Student: The binder covers an edge strand of the target, along with nearby helices and a loop. The target is an actinomycete protein with a tyrosine-specific phosphatase domain.

Target: MTPEPSGPVLHTVDRPHRPGRLRTMARPRGGAHLAGDMAALRDAGVDVVVCALPEAERADRGLTDEPRLAEAAGLRFVALPVPDFTVPSVPAVLPPLRELTEGLRTGAHVVAHCRRGIDRSSLIAVCLMMLEGSAPEPPWAAVRRARCARVPDTEEQHAWTLEFFRRISPRGQDGSPTARR

Starting binder, 65 residues: MEYEIEVSDDLKLRYRAKGKILEVVIYSKNPDYLSDEDYEALKKVLRKLAKEYGVSVIIIDSEPQ

This is the structural model for those sequences.
């Protein structure tokens, strides 16, 4: 695909009465355009770029240098790899998600991307909003509106967010086993 | 300074260009999703606007009509 003339397209996830800004986008253009895309994000006031692409997928899309170029532009880069059409391990993603939620609380502008900016980045956005105290459905409604798209894409993703919510609840952290194994 | 475009019967947008940023508010009768036809029409309009104003970033907000 030829380069888009506009660069990044940021979709606002509405979070009434919450500080900071949360947006999603498709992957940056990559290659020769990557430095320019990172600069454009910074100029728009973005503080943190969260990437849901596993490292091999980033490389395949010309994004190998994304962490370095994001940092050079003044952005913080956070990797939260989620293989396509899967869900992540809750213990693996919870610590960086808590750090991102604290960033939002202090006013940061966080942008999450995956390949198209619809599935995996929406999952990340939903998790961040659940960590802010929301039950799962209002965040899903917010990302559906933001992307104008059907999300969650699968019942597995939806069920996973219910489990995530259970685990971040005070009782859920000490709570009942959900299954034998 | 804000302008408005009817993208389809179910979708309109208001926009403003400021420097290298295009700020867009989308108003849809279907707040949870767009049809594939409306989504493609929206992308075409955004590409045209981005080219016309020479912007490097588009920021999209959504509101119910």
């Amino acid at each position: 695909m030829t380069p888009e003339p506009s660069g990044p397209v940021l979709h606002t996830v509405d979070r009434p009465h919450r500080p900071g800004r949360l947006r999603t986008m498709a992957r940056p253009r990559g290659g020769a355009h990557l430095a320019g895309d990172m600069a454009a994000l910074r100029d728009a006031g973005v503080d943190v770029v969260v990437c849901a692409l596993p490292e091999a997928e980033r490389a395949d899309r010309g994004l190998t240098d994304e962490p370095r170029l994001a940092e050079a532009a003044g952005l913080r880069f956070v990797a939260l790899p989620v293989p396509d059409f899967t869900v992540p391990s809750v213990p693996a993603v919870l610590p960086p998600l808590r750090e991102l939620t604290e960033g939002l609380r202090t006013g940061a502008h966080v942008v999450a991307h995956c390949r198209r900016g619809i599935d995996r980045s929406s999952l990340i956005a939903v998790c961040l909003m659940m960590l802010e105290g929301s039950a799962p459905e209002p965040p899903w409604a917010a990302v559906r509106r933001a992307r104008c798209a059907r999300v969650p894409d699968t019942e597995e993703q939806h069920a996973w967010t219910l489990e995530f919510f259970r685990r971040i609840s005070p009782r859920g952290q000490d709570g009942s086993p959900t299954a034998r194994r | 300074m804000e302008y408005e475009i009817e993208v389809s019967d179910d979708l309109k947008l208001r926009y403003r260009a400021k420097g290298k940023i295009l700020e867009v508010v989308i108003y849809s009768k279907n707040p949870d999703y767009l049809s594939d036809e409306d989504y493609e029409a929206l992308k075409k309009v955004l590409r045209k606007l981005a080219k016309e104003y020479g912007v490097s970033v588009i920021i999209i907000d959504s509101e119910p009509q």

Tutor: All structures and binding effects here are computed, and none is an experimental finding. Each mutant is compared with the parent sequence, the best design so far.

Student: What does R to G at binder position 47 do to complex formation?

Tutor: It is predicted to favour it strongly, so this mutant becomes the parent sequence. Neither side chain at this helix position steadily touches the target, and binder S62 loses side-chain packing with target R145. The contacts don't explain the gain.

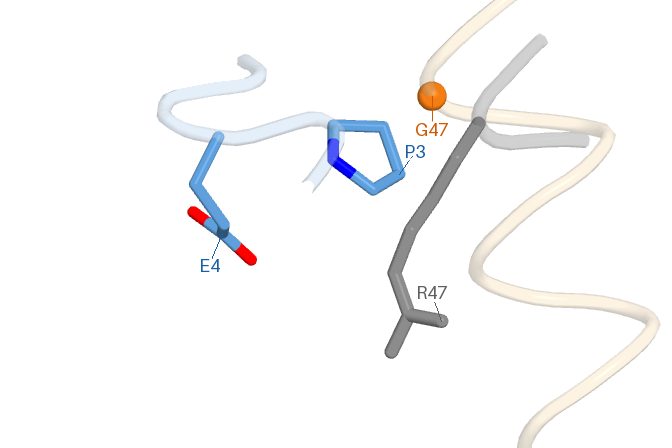
R to G at position 47 near target P3 and E4, with the old side chain gray, the new one orange and target residues blue. Each close-up shows one of several predicted models, with close polar atoms joined by dashes; the text follows the consensus of the predictions, so the two can differ.

Student: Would L to F at position 34 with I to F at position 60 bind better or worse?

Tutor: Worse, by prediction, so both are dropped. In the binder's loop, F34 still touches target C148 but loses the backbone hydrogen bond to it. In the strand, F60 keeps its backbone bonds and adds contact with target H11. Binder D61 gains a salt bridge to target R23, while S62 loses its bond to target R145. Neither edit can be blamed alone.

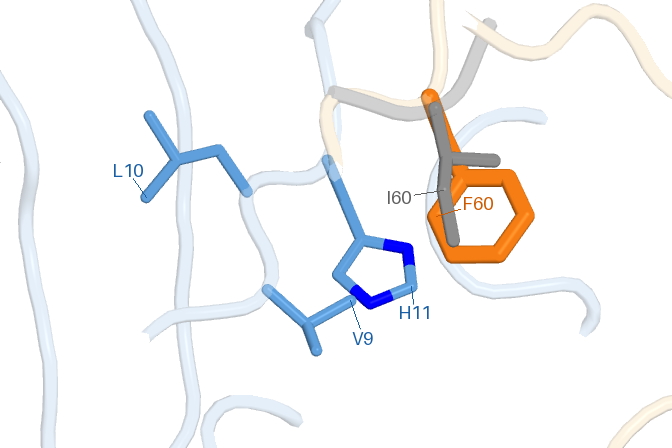
I to F at position 60, with target V9, L10 and H11.

Student: Would I regret ordering D to P at position 61?

Tutor: Probably; predicted binding is far worse. Binder D61 hydrogen-bonds to target T12, and the mutant has no reliable placement. Proline lacks both the carboxylate and a backbone NH, and may distort the strand.

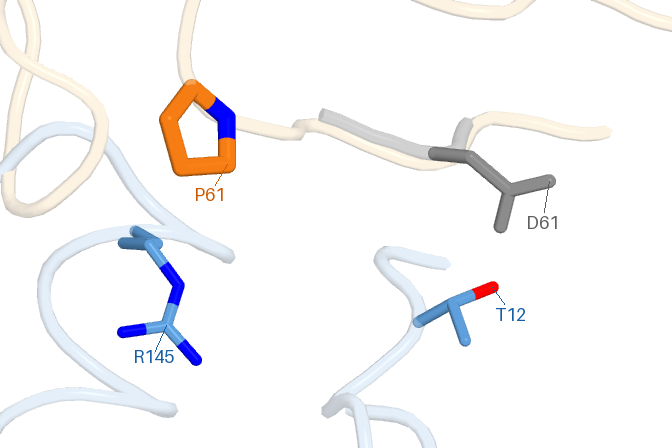
D to P at position 61, laid onto the parent's pose, with target T12 and R145.

Student: Does L to Y at position 34 with I to Y at position 59 gain or lose affinity?

Tutor: It loses a great deal of modelled affinity. Y59 keeps its contacts with target L10 and R23 and adds a hydrogen bond to the A44 backbone. Y34, like F34, loses the backbone bond to target C148. A ring may fit that loop poorly, though either edit could be responsible.

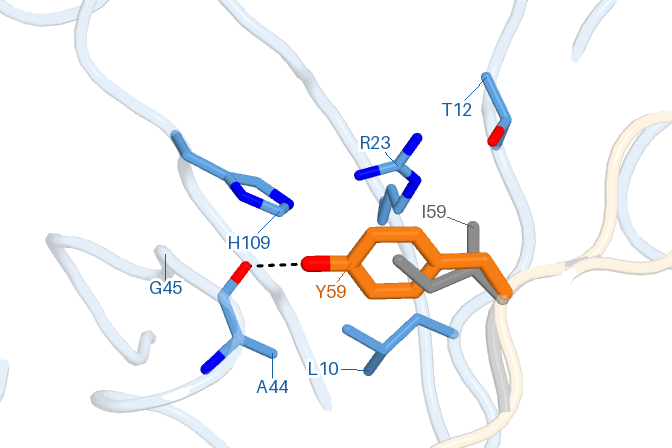
I to Y at position 59, with target residues including L10, R23 and A44.

Student: How does L to D at position 34 change affinity?

Tutor: It probably leaves it unchanged, so the parent sequence stays. D34 only grazes target C148 to R150, without the backbone bond, and binder Y33 loses contact with R150. Meanwhile binder K43 pairs with target E4 and I58 meets P5, perhaps compensating. Losing the C148 bond therefore need not be costly.

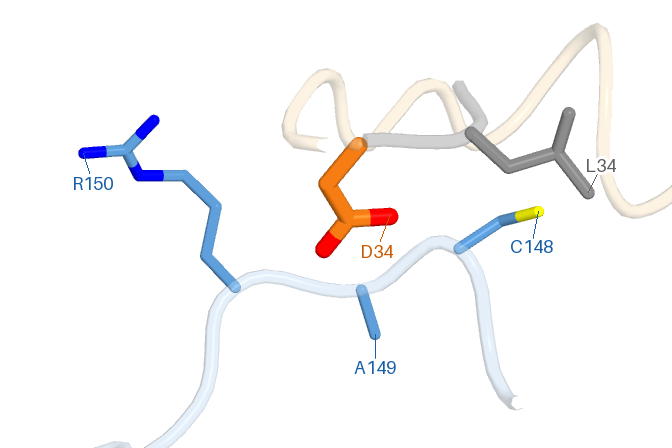
L to D at position 34, with target C148, A149 and R150.

Student: D to W at position 32: good idea or bad?

Tutor: Bad; predicted binding drops sharply, and the model cannot place the binder with confidence. Loop residue D32 rests against target R144 and shares a backbone bond with A149. A bulky, uncharged ring plausibly suits this arginine-rich spot poorly.

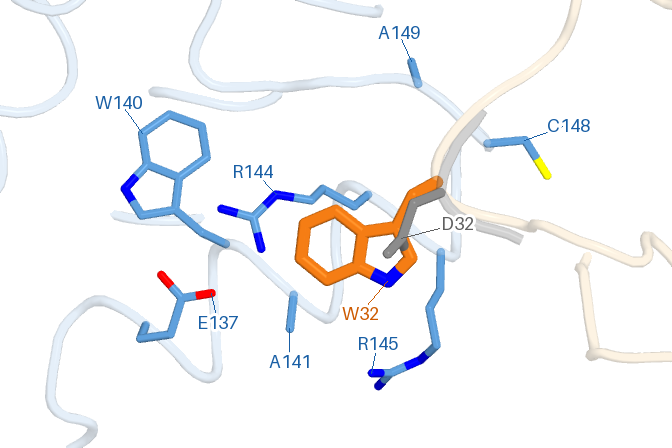
D to W at position 32, laid onto the parent's pose, with target residues including R144, R145 and A149.

Student: Predict complex formation for Y to R at position 39 with S to T at position 56.

Tutor: It is predicted to be favoured, and both edits enter the parent sequence. From the binder's helix, Y39 only brushes target R147, whereas R39 hydrogen-bonds to the backbone of R147 and C148. Arginine suits the exposed carbonyls at a helix end. Loop residue T56, like serine, hardly reaches target G7, P8 and A40. R39 is the likelier contributor, but no mutant separates them.

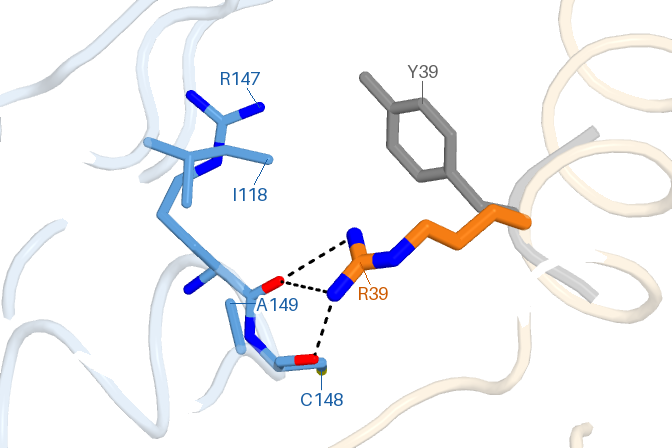
Y to R at position 39, with target I118, R147, C148 and A149.

Student: Is E to Y at position 40 better or worse than the parent sequence?

Tutor: Far worse in the prediction, with no dependable binding arrangement. Binder E40, in the helix, has only a faint contact with target T2, which doesn't explain so large a loss.

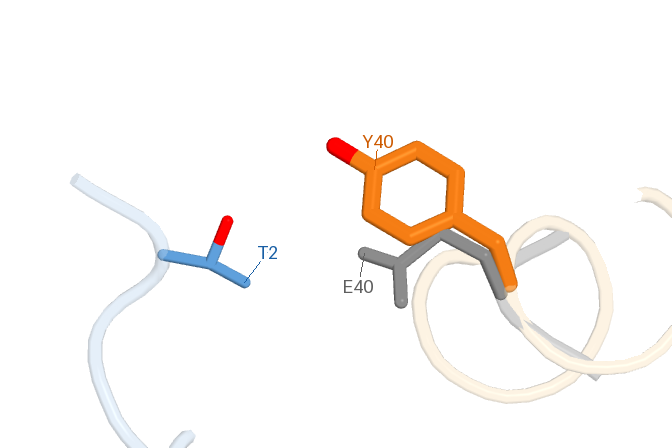
E to Y at position 40, laid onto the parent's pose, with target T2.

Student: Would I regret E to L at position 40?

Tutor: Probably; computed binding again falls steeply and the placement is uncertain. Both replacements remove a charge and add hydrophobic surface, so glutamate may matter for reasons beyond its slight touch on target T2.

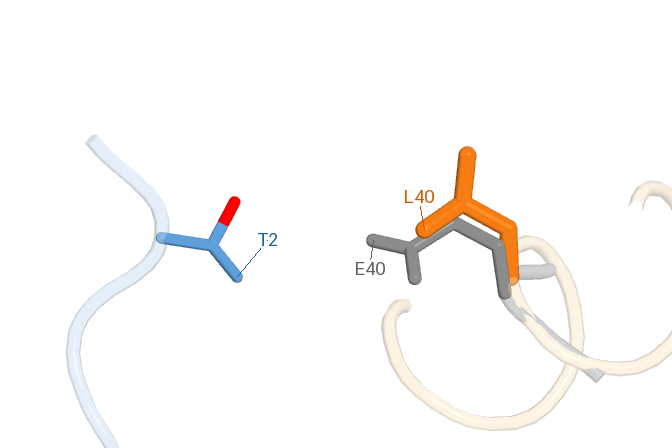
E to L at position 40, laid onto the parent's pose, with target T2.

Student: Does L to F at position 34, alone, gain or lose affinity?

Tutor: It loses much of its predicted affinity. L34 nestles against target C148 and bonds to its backbone, while the mutant finds no convincing position. Since aspartate is tolerated on an earlier parent sequence, ring bulk seems a likelier problem than the loss of leucine.

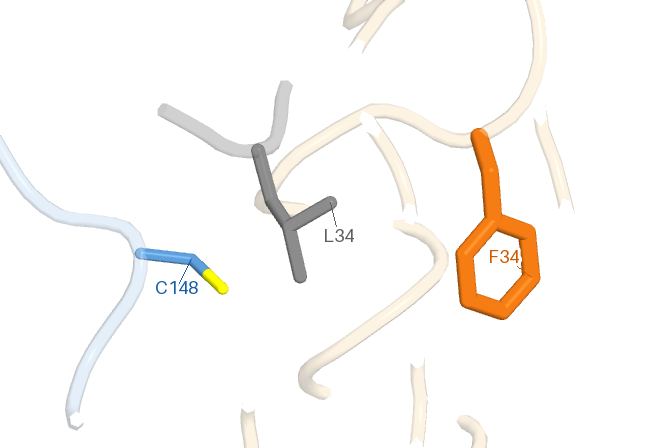
L to F at position 34, laid onto the parent's pose, with target C148.

Student: How does Y to F at position 33 with I to V at position 60 change affinity?

Tutor: It probably lowers it, so neither is kept. Without the hydroxyl, binder residue 33 goes from resting on target R150 to skimming it. The shorter V60 keeps its backbone bonds and contact with target H11 but loses V9. Either loosening could account for the drop.

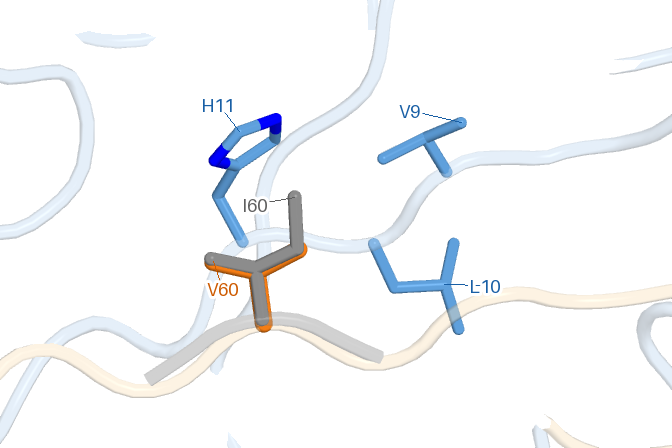
I to V at position 60, with target V9, L10 and H11.

Student: D to E at position 32: good idea or bad?

Tutor: Neither; modelled binding holds steady, and D32 stays. The longer E32 keeps the backbone bond to target A149, reaches R145 and forms a salt bridge with R144. Exposed salt bridges often add little, because water competes for both charges.

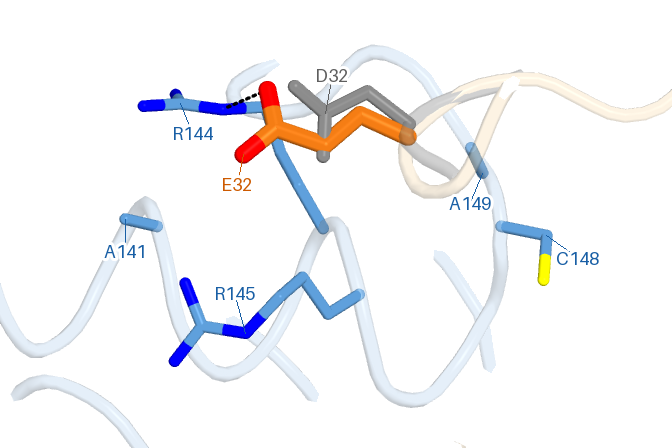
D to E at position 32, with target residues including R144, R145 and A149.

Student: What happens to complex formation with E to R at position 63?

Tutor: It is predicted to be favoured, making this the new parent sequence. Neither residue at this strand position has a lasting target contact. Elsewhere, binder K44 meets target T2, binder I58 meets P5, and binder E40 comes near the like-charged E4. Any benefit appears indirect.

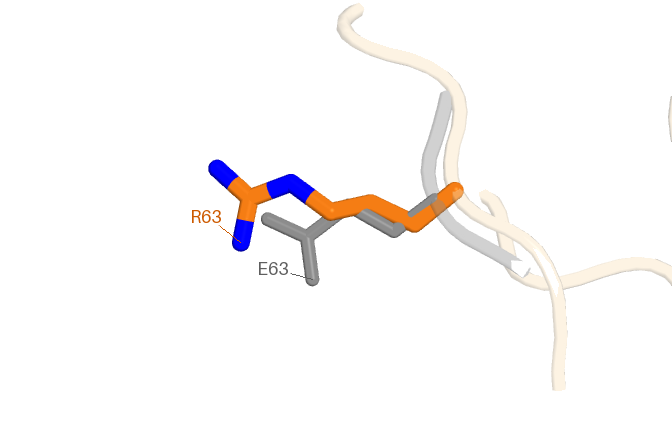
E to R at position 63, with no target residue close enough to be drawn.

Student: Would K to R at position 43 with K to F at position 44 bind better or worse?

Tutor: About the same, as computed, so neither is adopted. In the binder's helix, R43 preserves the salt bridge to target E4, as another positive side chain can. F44 loses contact with target T2, and binder E40 no longer sits close to E4. These changes may be minor or may cancel.

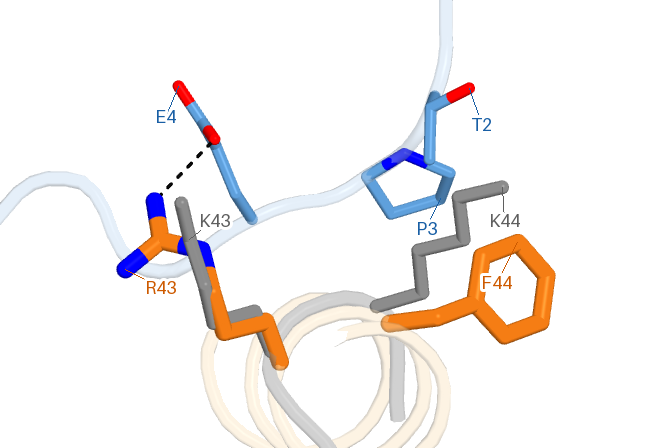
K to R at position 43 and K to F at position 44, with target T2, P3 and E4.

Student: Would I regret D to E at position 32 on this parent sequence?

Tutor: Not really; predicted binding is unchanged, and D32 stays. E32 again bridges to target R144 and touches R145, keeping the backbone bond to A149 but losing the one to R150. The like-charge approach of binder E40 to target E4 also disappears. Either acid seems to serve.

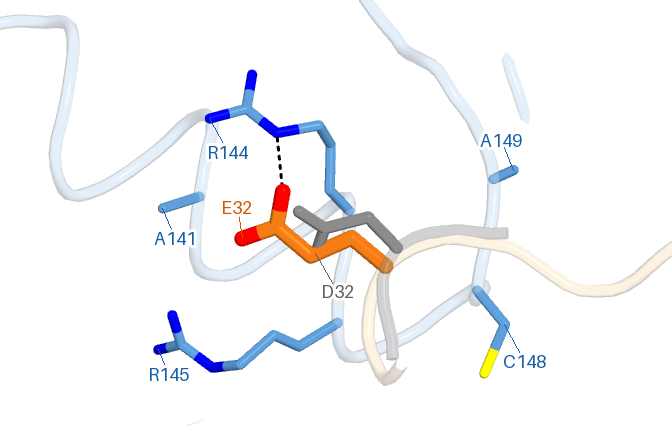
D to E at position 32, with target residues including R144, R145 and A149.

Student: Does V to A at position 57 gain or lose affinity?

Tutor: Neither, in the model, and V57 remains. This strand valine lies against target L10, A40 and A44, while alanine just grazes P8, A40 and A44. That hydrophobic contact apparently contributes little.

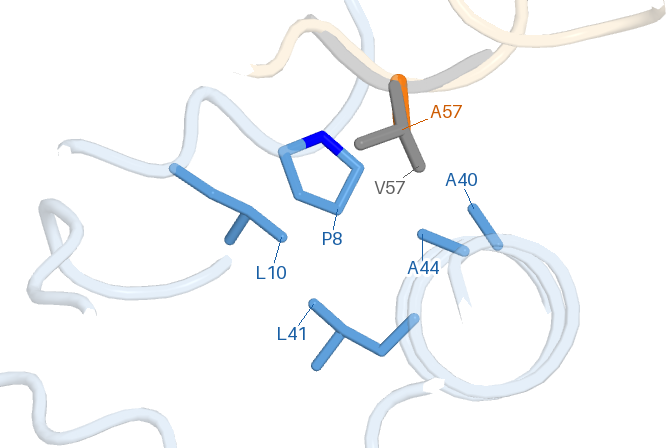
V to A at position 57, with target P8, L10, A40, L41 and A44.

Student: How does Y to H at position 33 change affinity?

Tutor: It probably leaves it unchanged, so Y33 stays. H33 keeps the contact with target R150 and adds a backbone bond to C148. Either polar ring appears to suit the arginine.

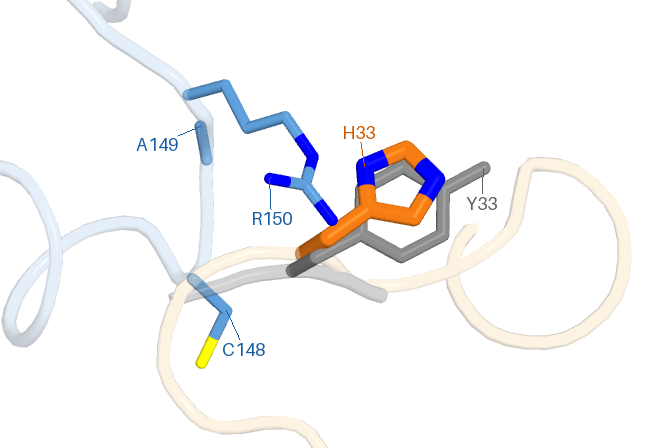
Y to H at position 33, with target C148, A149 and R150.

Student: Which design is best overall?

Tutor: The one carrying G47, R39, T56 and R63. It is predicted to bind far better than the start, with a confidently modelled interface.

Its sequence: MEYEIEVSDDLKLRYRAKGKILEVVIYSKNPDYLSDEDREALKKVLGKLAKEYGVTVIIIDSRPQ

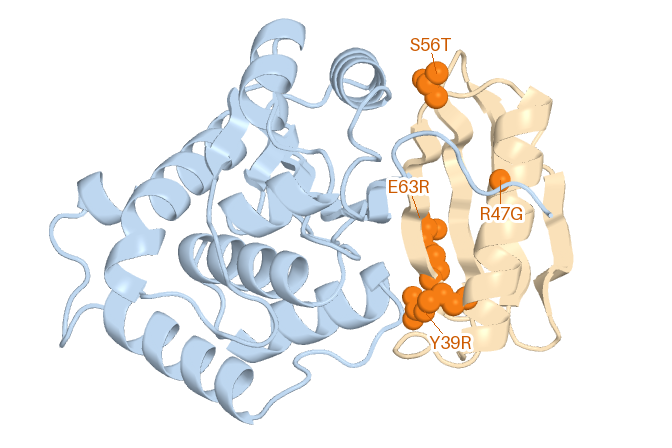
The final complex, with the target pale blue, the binder pale orange and side chains that differ from the start as orange spheres.

Student: What does this target want from a binder?

Tutor: The predictions favour a binder strand whose I58 and I60 pair with the backbone of target P8, L10 and T12. Its isoleucines at 58 to 60 cover target V9, L10 and H11, while polar D61 and S62 bond to target T12 and R145. Binder position 57 can be small.

Against target R144 to R150, they favour an acid at binder position 32, a polar ring at 33, leucine or aspartate at 34, and probably arginine at 39. A positive side chain at 43 pairs with target E4. Glycine at 47 and arginine at 63 are preferred despite having no steady target contact.

They disfavour tryptophan at 32, aromatic rings at 34, tyrosine or leucine in place of E40, and proline at 61.